Engineer: The site on this carbohydrate-binding protein from Corynebacterium mixes greasy side chains with charges and exposed loop backbone. How does a minibinder cover the first without stranding the polar groups?

The target is: MTTIYDQIRALPDTDFRDLKTWLITEETTRRAQEPAVRAGQQEIIAGLQNEGKLPKPEFTDADHIDKIEQVPEWISPGNDKAKMFPQGAVVRVGDRVYESRVDLNSWQPGGAGVDDHIWLDITQRYTTPEPEDAEEPGTDEVTPFAPGLDVETGDIVEHQGNHYRVISPHRTASHWPPNEAHALFEKL

The 64-residue starting binder is: NSMSEEERLEIIKEILLEGAEYMTQEELQELIAKIIKENGGISEELMSIIREAIYMYQQRQLLQ

The predicted pose of the binder on its target:
Amino acid sequence: MTTIYDQIRALPDTDFRDLKTWLITEETTRRAQEPAVRAGQQEIIAGLQNEGKLPKPEFTDADHIDKIEQVPEWISPGNDKAKMFPQGAVVRVGDRVYESRVDLNSWQPGGAGVDDHIWLDITQRYTTPEPEDAEEPGTDEVTPFAPGLDVETGDIVEHQGNHYRVISPHRTASHWPPNEAHALFEKL
Amino acid sequence: NSMSEEERLEIIKEILLEGAEYMTQEELQELIAKIIKENGGISEELMSIIREAIYMYQQRQLLQ
């Protein structure tokens, strides 16, 4: 009986290249985006944090810091996981303030391709106080999804052109986007 | 000689996701920067591909 490995070995080079491309671009992406995989990763991270092997956020936006100079400067963690930034950590690079949207974050804030799904620029919260309550709850307002929002049951968020209703009160997270976190969001 | 935008993005995705598996973070960051510069900017499709590569790199960090 011919094994899958025998079948792969017999492929012409062009068919093998097509299979490799499909595995990398389609199937690997589909598997990585499954909610169960993302939930398992979050559990591993939380367990390591509770064991003291990974840091919890030492400075967050909720720490009542109104002055940019009190925000700790970003220092590259290199390959040291104990120095990598957890989700919610707030750091400064020059005049800019960023919040980590992922765990194990070793990326440079503001770097090329490092968008607000990795390090969210929150500088305006620290530099110029303006009326902060421009949007009011209690209407059918649609809020763009972003990590770090405190949402309530019934709130409506927009993500990738779709609208979702929040099922349970929670603080949003980058690894629980509305299109993947079906326990937290209901697509409308 | 010309390549469709879809074909070019598929090649970029293959390069980036393979890089996420084997490169250091610094090497991957340099590759991302080079791709953005050669593309003349960043589209929503390219940003999505870059984000996927970063997420795959993050998963590798967890499993190391």
């Amino acid at each position: 009986m011919t094994t899958i490995y025998d079948q792969i070995r017999a492929l012409p080079d062009t068919d093998f290249r097509d299979l490799k491309t499909w595995l990398i671009t389609e199937e690997t992406t589909r598997r990585a985006q499954e909610p169960a995989v993302r939930a398992g990763q979050q559990e591993i991270i939380a367990g390591l944090q509770n064991e003291g092997k990974l840091p919890k956020p030492e400075f967050t936006d909720a720490d009542h810091i109104d002055k940019i100079e009190q925000v700790p400067e970003w220092i590259s963690p290199g390959n040291d996981k104990a120095k990598m930034f957890p989700q919610g950590a707030v750091v400064r690079v020059g005049d800019r303030v960023y919040e980590s949207r992922v765990d194990l974050n070793s990326w440079q804030p503001g770097g090329a391709g490092v968008d607000d799904h990795i390090w969210l620029d929150i500088t305006q919260r620290y530099t110029t106080p303006e009326p902060e309550d421009a949007e009011e709850p209690g209407t059918d307002e649609v809020t763009p999804f972003a990590p770090g929002l405190d949402v309530e049951t019934g709130d409506i968020v927009e993500h990738q052109g779709n609208h979702y209703r929040v099922i349970s009160p929670h603080r949003t997270a980058s690894h629980w986007p509305p299109n993947e976190a079906h326990a937290l969001f209901e697509k409308l | 000689n010309s390549m469709s935008e879809e074909e070019r993005l598929e090649i970029i995705k293959e390069i980036l996701l393979e890089g996420a598996e084997y490169m250091t973070q610094e090497e991957l960051q340099e590759l991302i920067a080079k791709i953005i510069k050669e593309n003349g900017g960043i589209s929503e499709e390219l940003m999505s591909i870059i984000r996927e590569a970063i997420y795959m790199y993050q998963q590798r960090q967890l499993l190391q």

Analyst: Each variant edits the working design, the best binder so far. Structures and binding changes all come from a model's assessment of the predicted interface, not from measurement.

Engineer: What about E14S with Q29P? Binder Glu14 grazes a target helix, while Gln29 lies on target Trp107 and hydrogen-bonds to the Ala112 backbone.

Analyst: Computed binding goes down sharply, and no reliable pose emerges. Proline may distort the binder's second helix, though the edits aren't separated.

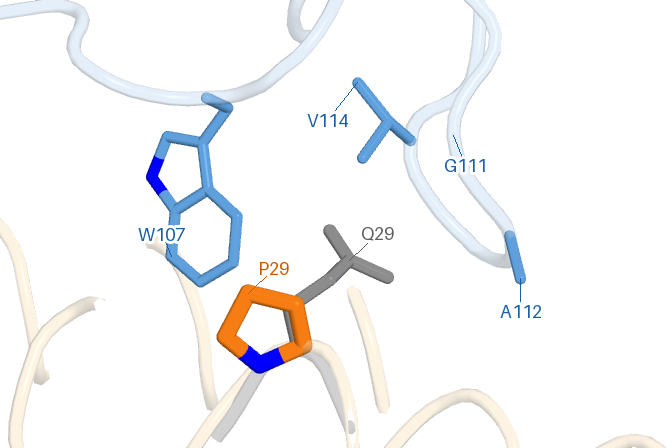
Q29P overlaid on the earlier pose near target Trp107 and Ala112, with the old side chain gray, the new one orange and target residues blue. In every panel, a dashed line is a polar contact in that particular model; only those that persist from model to model count as bonds in the text.

Engineer: And I32M, A33F and L62T? Binder Ile32 rests on target Trp107, Ala33 brushes Ala112, and Leu62 meets Gln41 and Leu104.

Analyst: They are predicted to be strongly deleterious. The binder sits differently: Met32 still reaches target Trp107, but Phe33 and Thr62 find no stable partner. Losing leucine's nonpolar bulk may contribute.

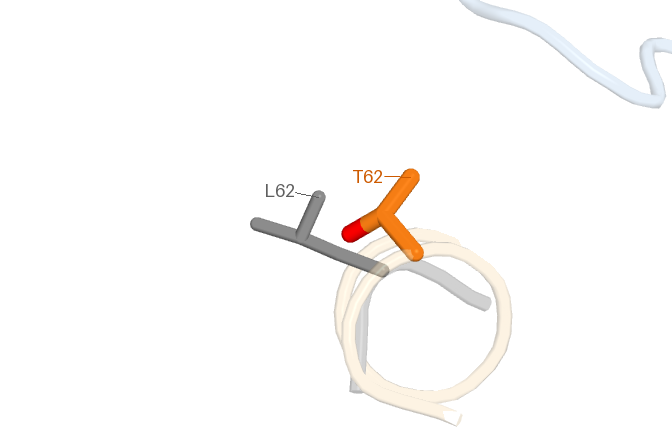
L62T, with the old binder overlaid on the new pose and no target residue near enough to draw.

Engineer: Take I54Q and Q61M. Binder Ile54 sits against target Trp107 and Ile118, and Gln61 makes a backbone hydrogen bond to Lys81.

Analyst: Computed binding goes up, so this becomes the working design. Binder Gln54 keeps its packing and adds a hydrogen bond to the target's Gly113 backbone. Met61 keeps its bond and gains target Leu104. Either could help, one by satisfying loop backbone and the other by covering nonpolar surface.

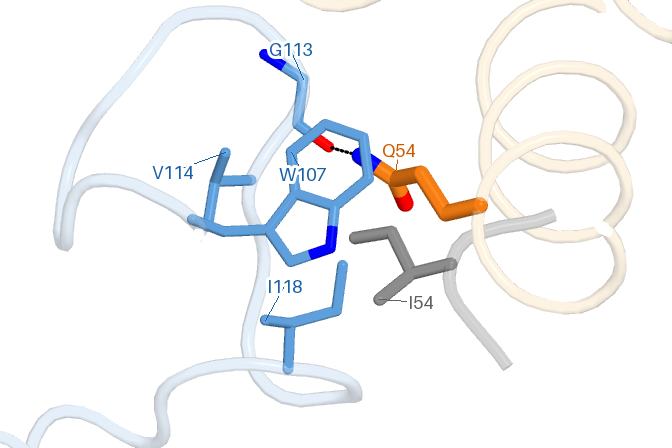
I54Q among target Trp107, Gly113 and Ile118.

Engineer: How do E10A and Q58N fare? Binder Glu10 pairs with target Arg17 near Asp18. Gln58 hydrogen-bonds to target Trp107 and the backbone of Asp103 and Leu104.

Analyst: The prediction is strongly deleterious. Binder Ala10 loses the salt bridge, and Asn58 retains only the bond to target Trp107. Asparagine, a carbon shorter, probably cannot reach that backbone.

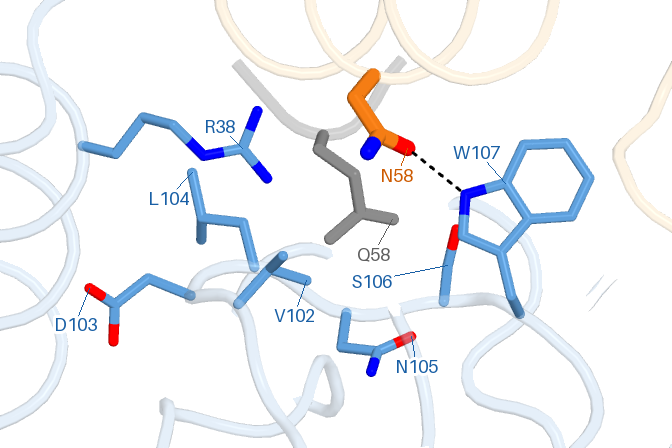
Q58N near target Asp103, Leu104 and Trp107.

Engineer: Consider Q25I and R51Y. Binder Gln25 contacts target Ser106 and Trp107. Arg51 forms a salt bridge with target Asp115, and both touches and hydrogen-bonds to His117.

Analyst: The pair is predicted to be beneficial and joins the working design. Binder Ile25 adds contact with target Gly78 and a backbone hydrogen bond to Asn79. Tyr51 lies against target Asp115 and His117, hydrogen-bonding to the aspartate. Closer packing may outweigh the lost salt bridge, but the edits share the credit.

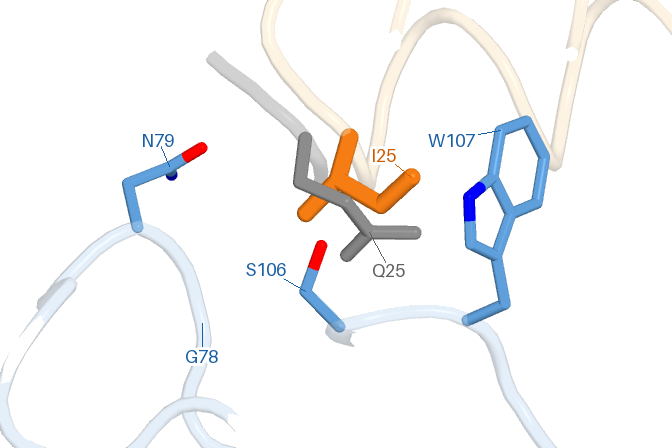
Q25I beside target Gly78, Asn79, Ser106 and Trp107.

Engineer: What of E14D and M56H? Binder Glu14 has no lasting contact, and Met56 only skims target Ile24.

Analyst: They come out neutral in the prediction and aren't kept. Neither new residue engages the target, so presumably little is at stake there in this pose.

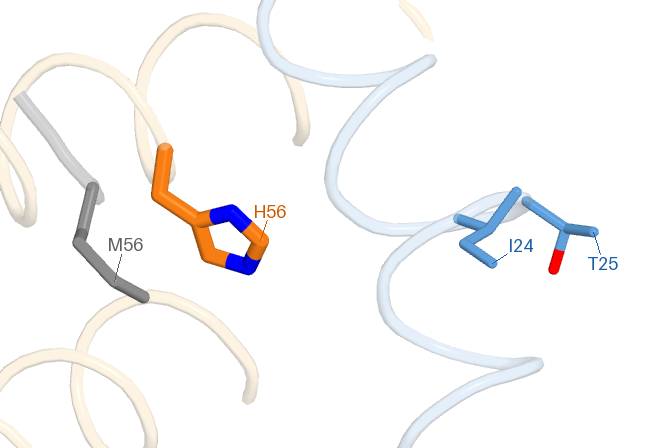
M56H near target Ile24 and Thr25.

Engineer: Suppose I25T comes with L28Q. Binder Ile25 and Leu28 both touch target Trp107, with Ile25 also at Gly78, Asn79 and Ser106.

Analyst: Computed binding drops steeply and the pose moves. Both new residues still meet target Trp107, and binder Thr25 hydrogen-bonds to Ser106, but the Gly78 and Asn79 contacts go. Two polar replacements probably cover the tryptophan's ring poorly.

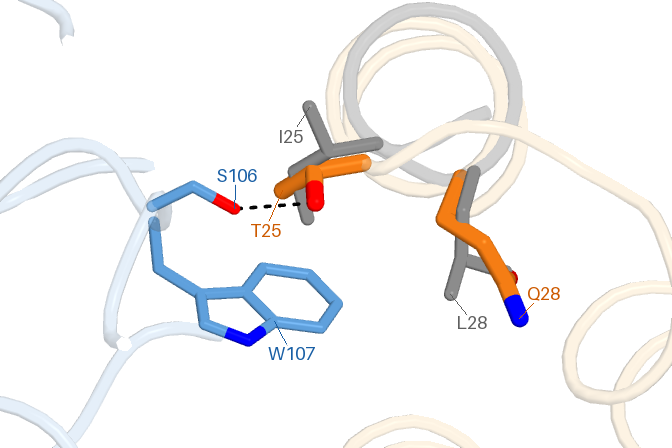
I25T and L28Q by target Ser106 and Trp107, with the old binder overlaid on the new pose.

Engineer: And E14Q with Q54R? Binder Glu14 is free. Gln54 nestles against target Trp107 and Ile118, hydrogen-bonding to His117 and the Gly113 backbone.

Analyst: This is predicted to be highly deleterious. Binder Gln14 stays free, while Arg54 trades the bond to target His117 for a salt bridge with Asp115. The contacts don't explain so large a loss, though confining a bulky charge there may be costly.

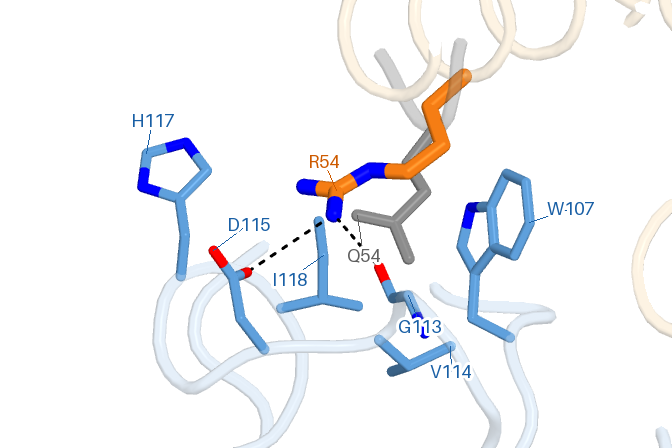
Q54R among target Trp107, Gly113, Asp115, His117 and Ile118.

Engineer: What happens with Q54I, M56K and Q58I? Binder Gln54 has those same partners, Met56 grazes target Ile24, and Gln58 bonds to target Asp103, Leu104 and Trp107.

Analyst: Computed binding falls a long way, leaving no trustworthy pose. Isoleucine side chains cannot hydrogen-bond. The starting binder docks with Ile54, so suspicion falls more on Q58I, with M56K not excluded.

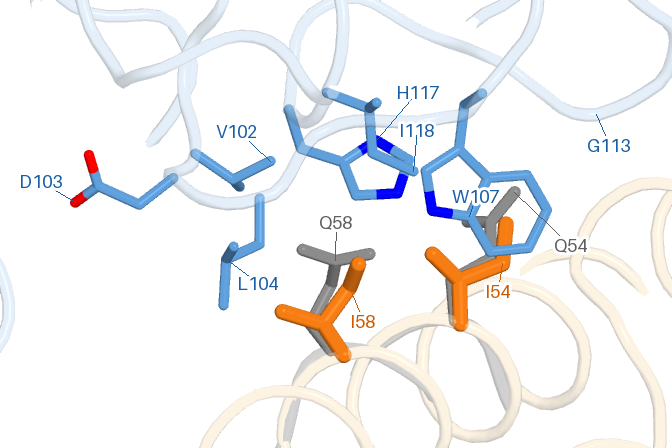
Q54I and Q58I overlaid on the earlier pose near target Asp103, Leu104, Trp107 and Gly113.

Engineer: How about K13R, E14A and Q59W? Binder Lys13 and Glu14 lack steady partners, and Gln59 just reaches target Ala32 and Gln41.

Analyst: Computed binding rises, and all three enter the working design. In a shifted pose, binder Trp59 lies on target Val37 and Gln41. Arg13 pairs with target Glu26 and hydrogen-bonds to the Thr25 backbone, while Ala14 brushes Thr25. A broad ring and a complementary charge both plausibly suit these target helices.

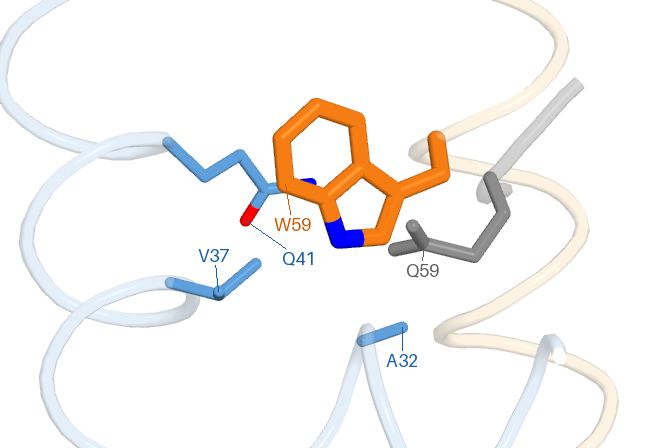
Q59W near target Ala32, Val37 and Gln41.

Engineer: Take E21F, E26R and L62A. Binder Glu21 skims target Ile24, and binder Glu26 skims Ser76 and Gly78. Leu62 now contacts target Ile44, Ile45 and Leu104, with a backbone bond to Lys81.

Analyst: The set is predicted to be severely deleterious. Binder Phe21 adds little, Arg26 has no partner, and Ala62 hardly reaches target Gln41 and Leu104. An underfilled hydrophobic patch seems the likeliest cause.

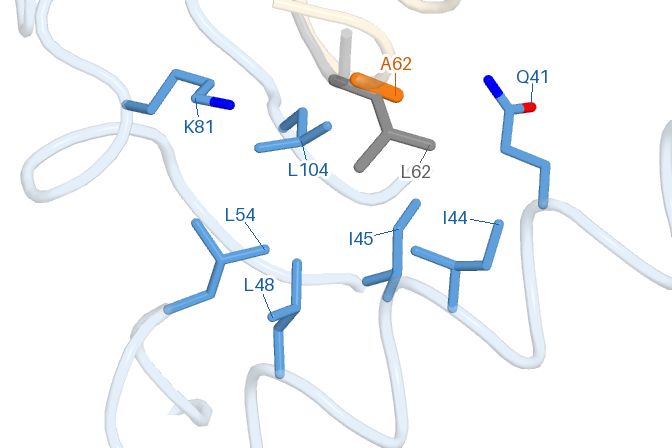
L62A facing target Ile44, Ile45 and Leu104.

Engineer: What about E21L and I25L? Binder Glu21 grazes target Ile24, and Ile25 fits against Gly78, Ser106 and Trp107.

Analyst: Down goes computed binding, by a wide margin. Binder Leu21 gains packing on target Ile24, but Leu25 misses Gly78, and binder Gln29 and Gln58 each lose a hydrogen bond. Isoleucine's branching may matter beyond its greasiness.

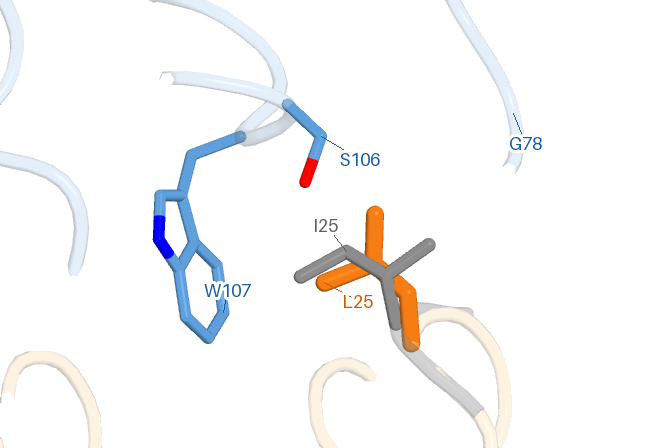
I25L beside target Gly78, Ser106 and Trp107.

Engineer: And E10A, A14E and Y51R? Binder Glu10 sits near the like-charged target Glu26, Ala14 brushes Thr25, and Tyr51 packs and hydrogen-bonds with Asp115 and His117.

Analyst: The predicted effect is neutral, so the working design stands. Binder Ala10 loses contact, Glu14 meets target Thr21 and Thr25, and Arg51 restores the Asp115 salt bridge while touching His117. Arginine and tyrosine may both serve, unless the edits offset one another.

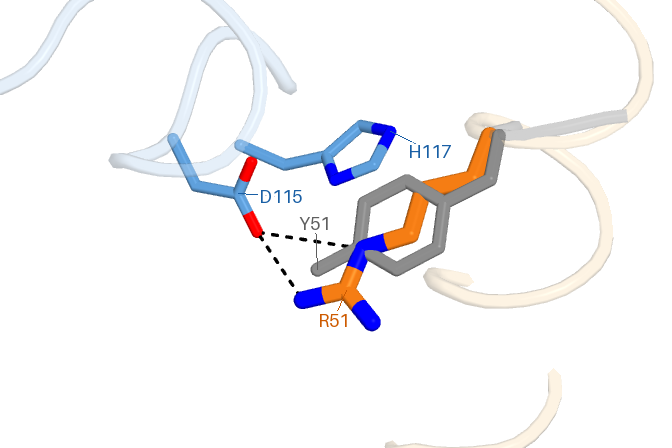
Y51R beside target Asp115 and His117.

Engineer: Consider L28P and I50V. Binder Leu28 leans on target Trp107, and Ile50 lightly touches Gly113.

Analyst: Computed binding is much lower. Both contacts persist, but binder Arg13 loses its polar links to target Thr25 and Glu26. Proline may disturb the second helix and, through it, the binder's wider fit.

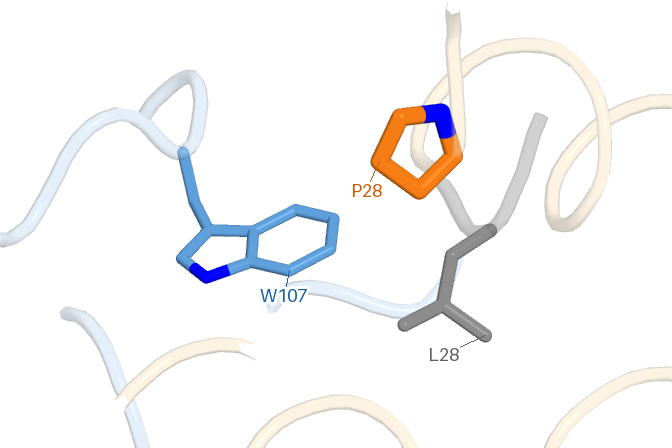
L28P against target Trp107.

Engineer: How do A14E, G19A and Y57H fare? Binder Ala14 grazes target Thr25, Gly19 has no target partner, and Tyr57 rests on Trp107.

Analyst: They are predicted to be markedly deleterious. Binder Glu14 meets target Thr25, Ala19 stays free and His57 still touches Trp107, but the Arg13 salt bridge goes. A14E also appears in a neutral variant, which points toward the smaller ring at 57 or crowding within the binder at 19.

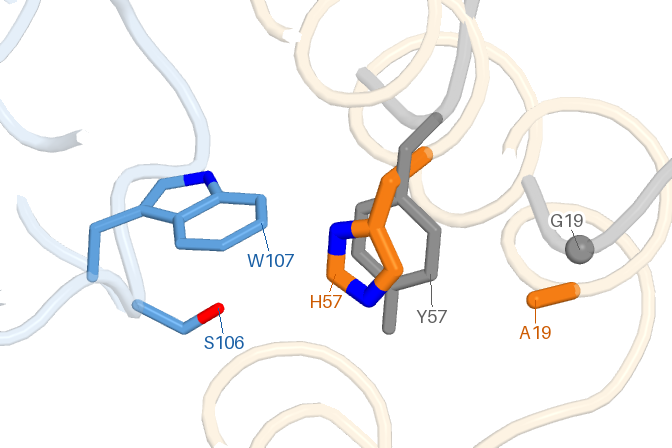
Y57H and G19A, shown with target Ser106 and Trp107.

Engineer: What of E21D and Y51F? Binder Glu21 skims target Ile24, and Tyr51 hydrogen-bonds to Asp115 and His117.

Analyst: Computed binding declines heavily. Binder Asp21 loses contact, and Phe51 lies on target His117 and Ile118 without either bond. Tyrosine and arginine can both donate a hydrogen bond to target Asp115, so that ability probably matters.

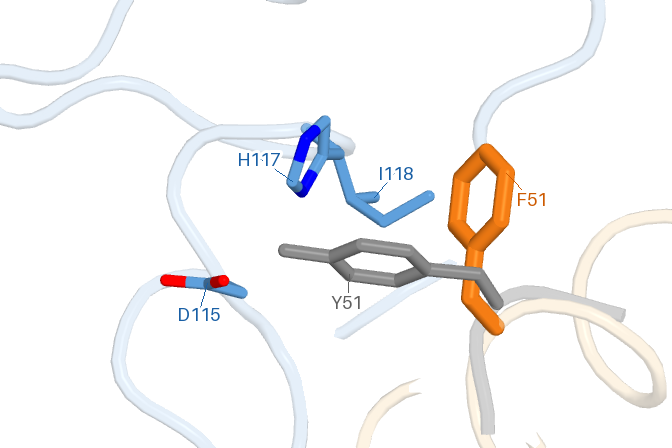
Y51F near target Asp115, His117 and Ile118.

Engineer: Take M61S, L62S and Q64D. Binder Met61 touches target Met84, Leu62 covers Ile44, Ile45 and Leu104, and Gln64 hydrogen-bonds with Asn79 and Lys81.

Analyst: The predicted effect is very deleterious. Binder Ser61 makes a backbone bond to target Lys81, but Ser62 and Asp64 only graze the surface. As with threonine and alanine at 62, lost hydrophobic packing is a likely contributor.

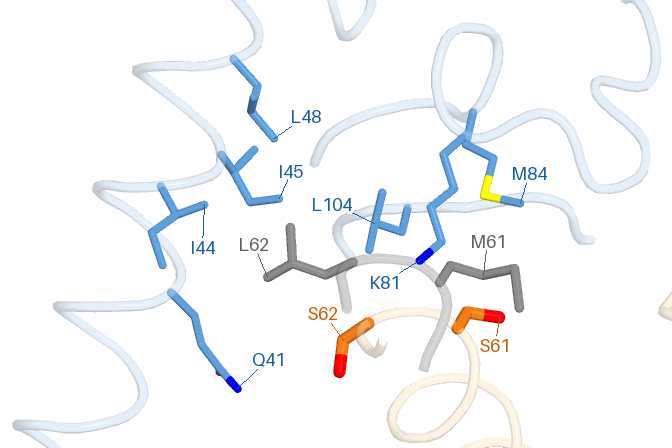
L62S and M61S near target Ile44, Ile45, Lys81, Met84 and Leu104.

Engineer: And I32L, Q58N and W59L? Binder Ile32 contacts target Trp107, and Trp59 covers Val37 and Gln41. Gln58 touches target Leu104 and hydrogen-bonds to Gln41 and the Asp103 backbone.

Analyst: Computed binding goes far down as the pose shifts. Binder Leu32 stays on target Trp107, Asn58 bonds only to that tryptophan, and Leu59 scarcely reaches Ala32. Shortened reach at 58 and 59 probably costs the grip around target Gln41.

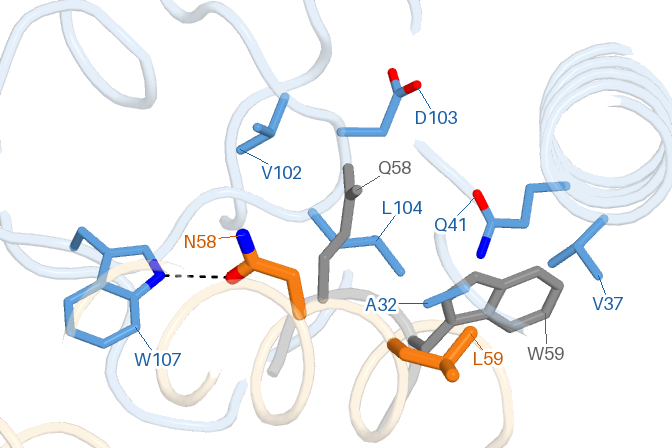
Q58N and W59L near target Ala32, Val37, Gln41, Asp103 and Trp107.

Engineer: Which design is best overall?

Analyst: The working design carrying K13R, E14A, Q25I, R51Y, I54Q, Q59W and Q61M. Its modelled interface is confident, and its predicted binding is far above the start's.

Its sequence is: NSMSEEERLEIIRAILLEGAEYMTIEELQELIAKIIKENGGISEELMSIIYEAQYMYQWRMLLQ

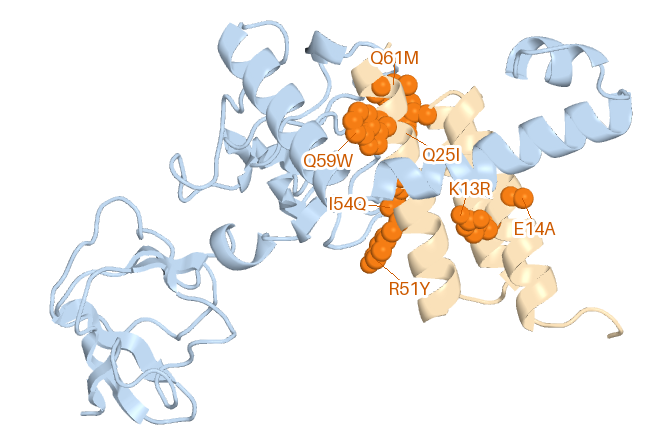
The final complex, with the target pale blue, the binder pale orange and side chains that differ from the start as orange spheres.

Engineer: So what does this target want from a binder?

Analyst: The edits come in groups, so single positions remain inferences. The predictions favor surrounding target Trp107 with binder Ile25, Leu28, Ile32 and Tyr57, alongside Gln29. They also favor large nonpolar side chains on the third helix: binder Trp59 on target Val37 and Gln41, Met61 on Met84, and Leu62 on Ile44, Ile45 and Leu104.

Polar positions appear to need the right reach. The favored choices are binder Gln54 for the target's Gly113 backbone, Gln58 for Gln41 and the Asp103 backbone, tyrosine or arginine at 51 for Asp115, and Arg13 for Glu26.

The predictions disfavor proline in the second helix, small residues at 62, asparagine or isoleucine at 58, arginine at 54, phenylalanine at 51, and leucine or threonine at 25.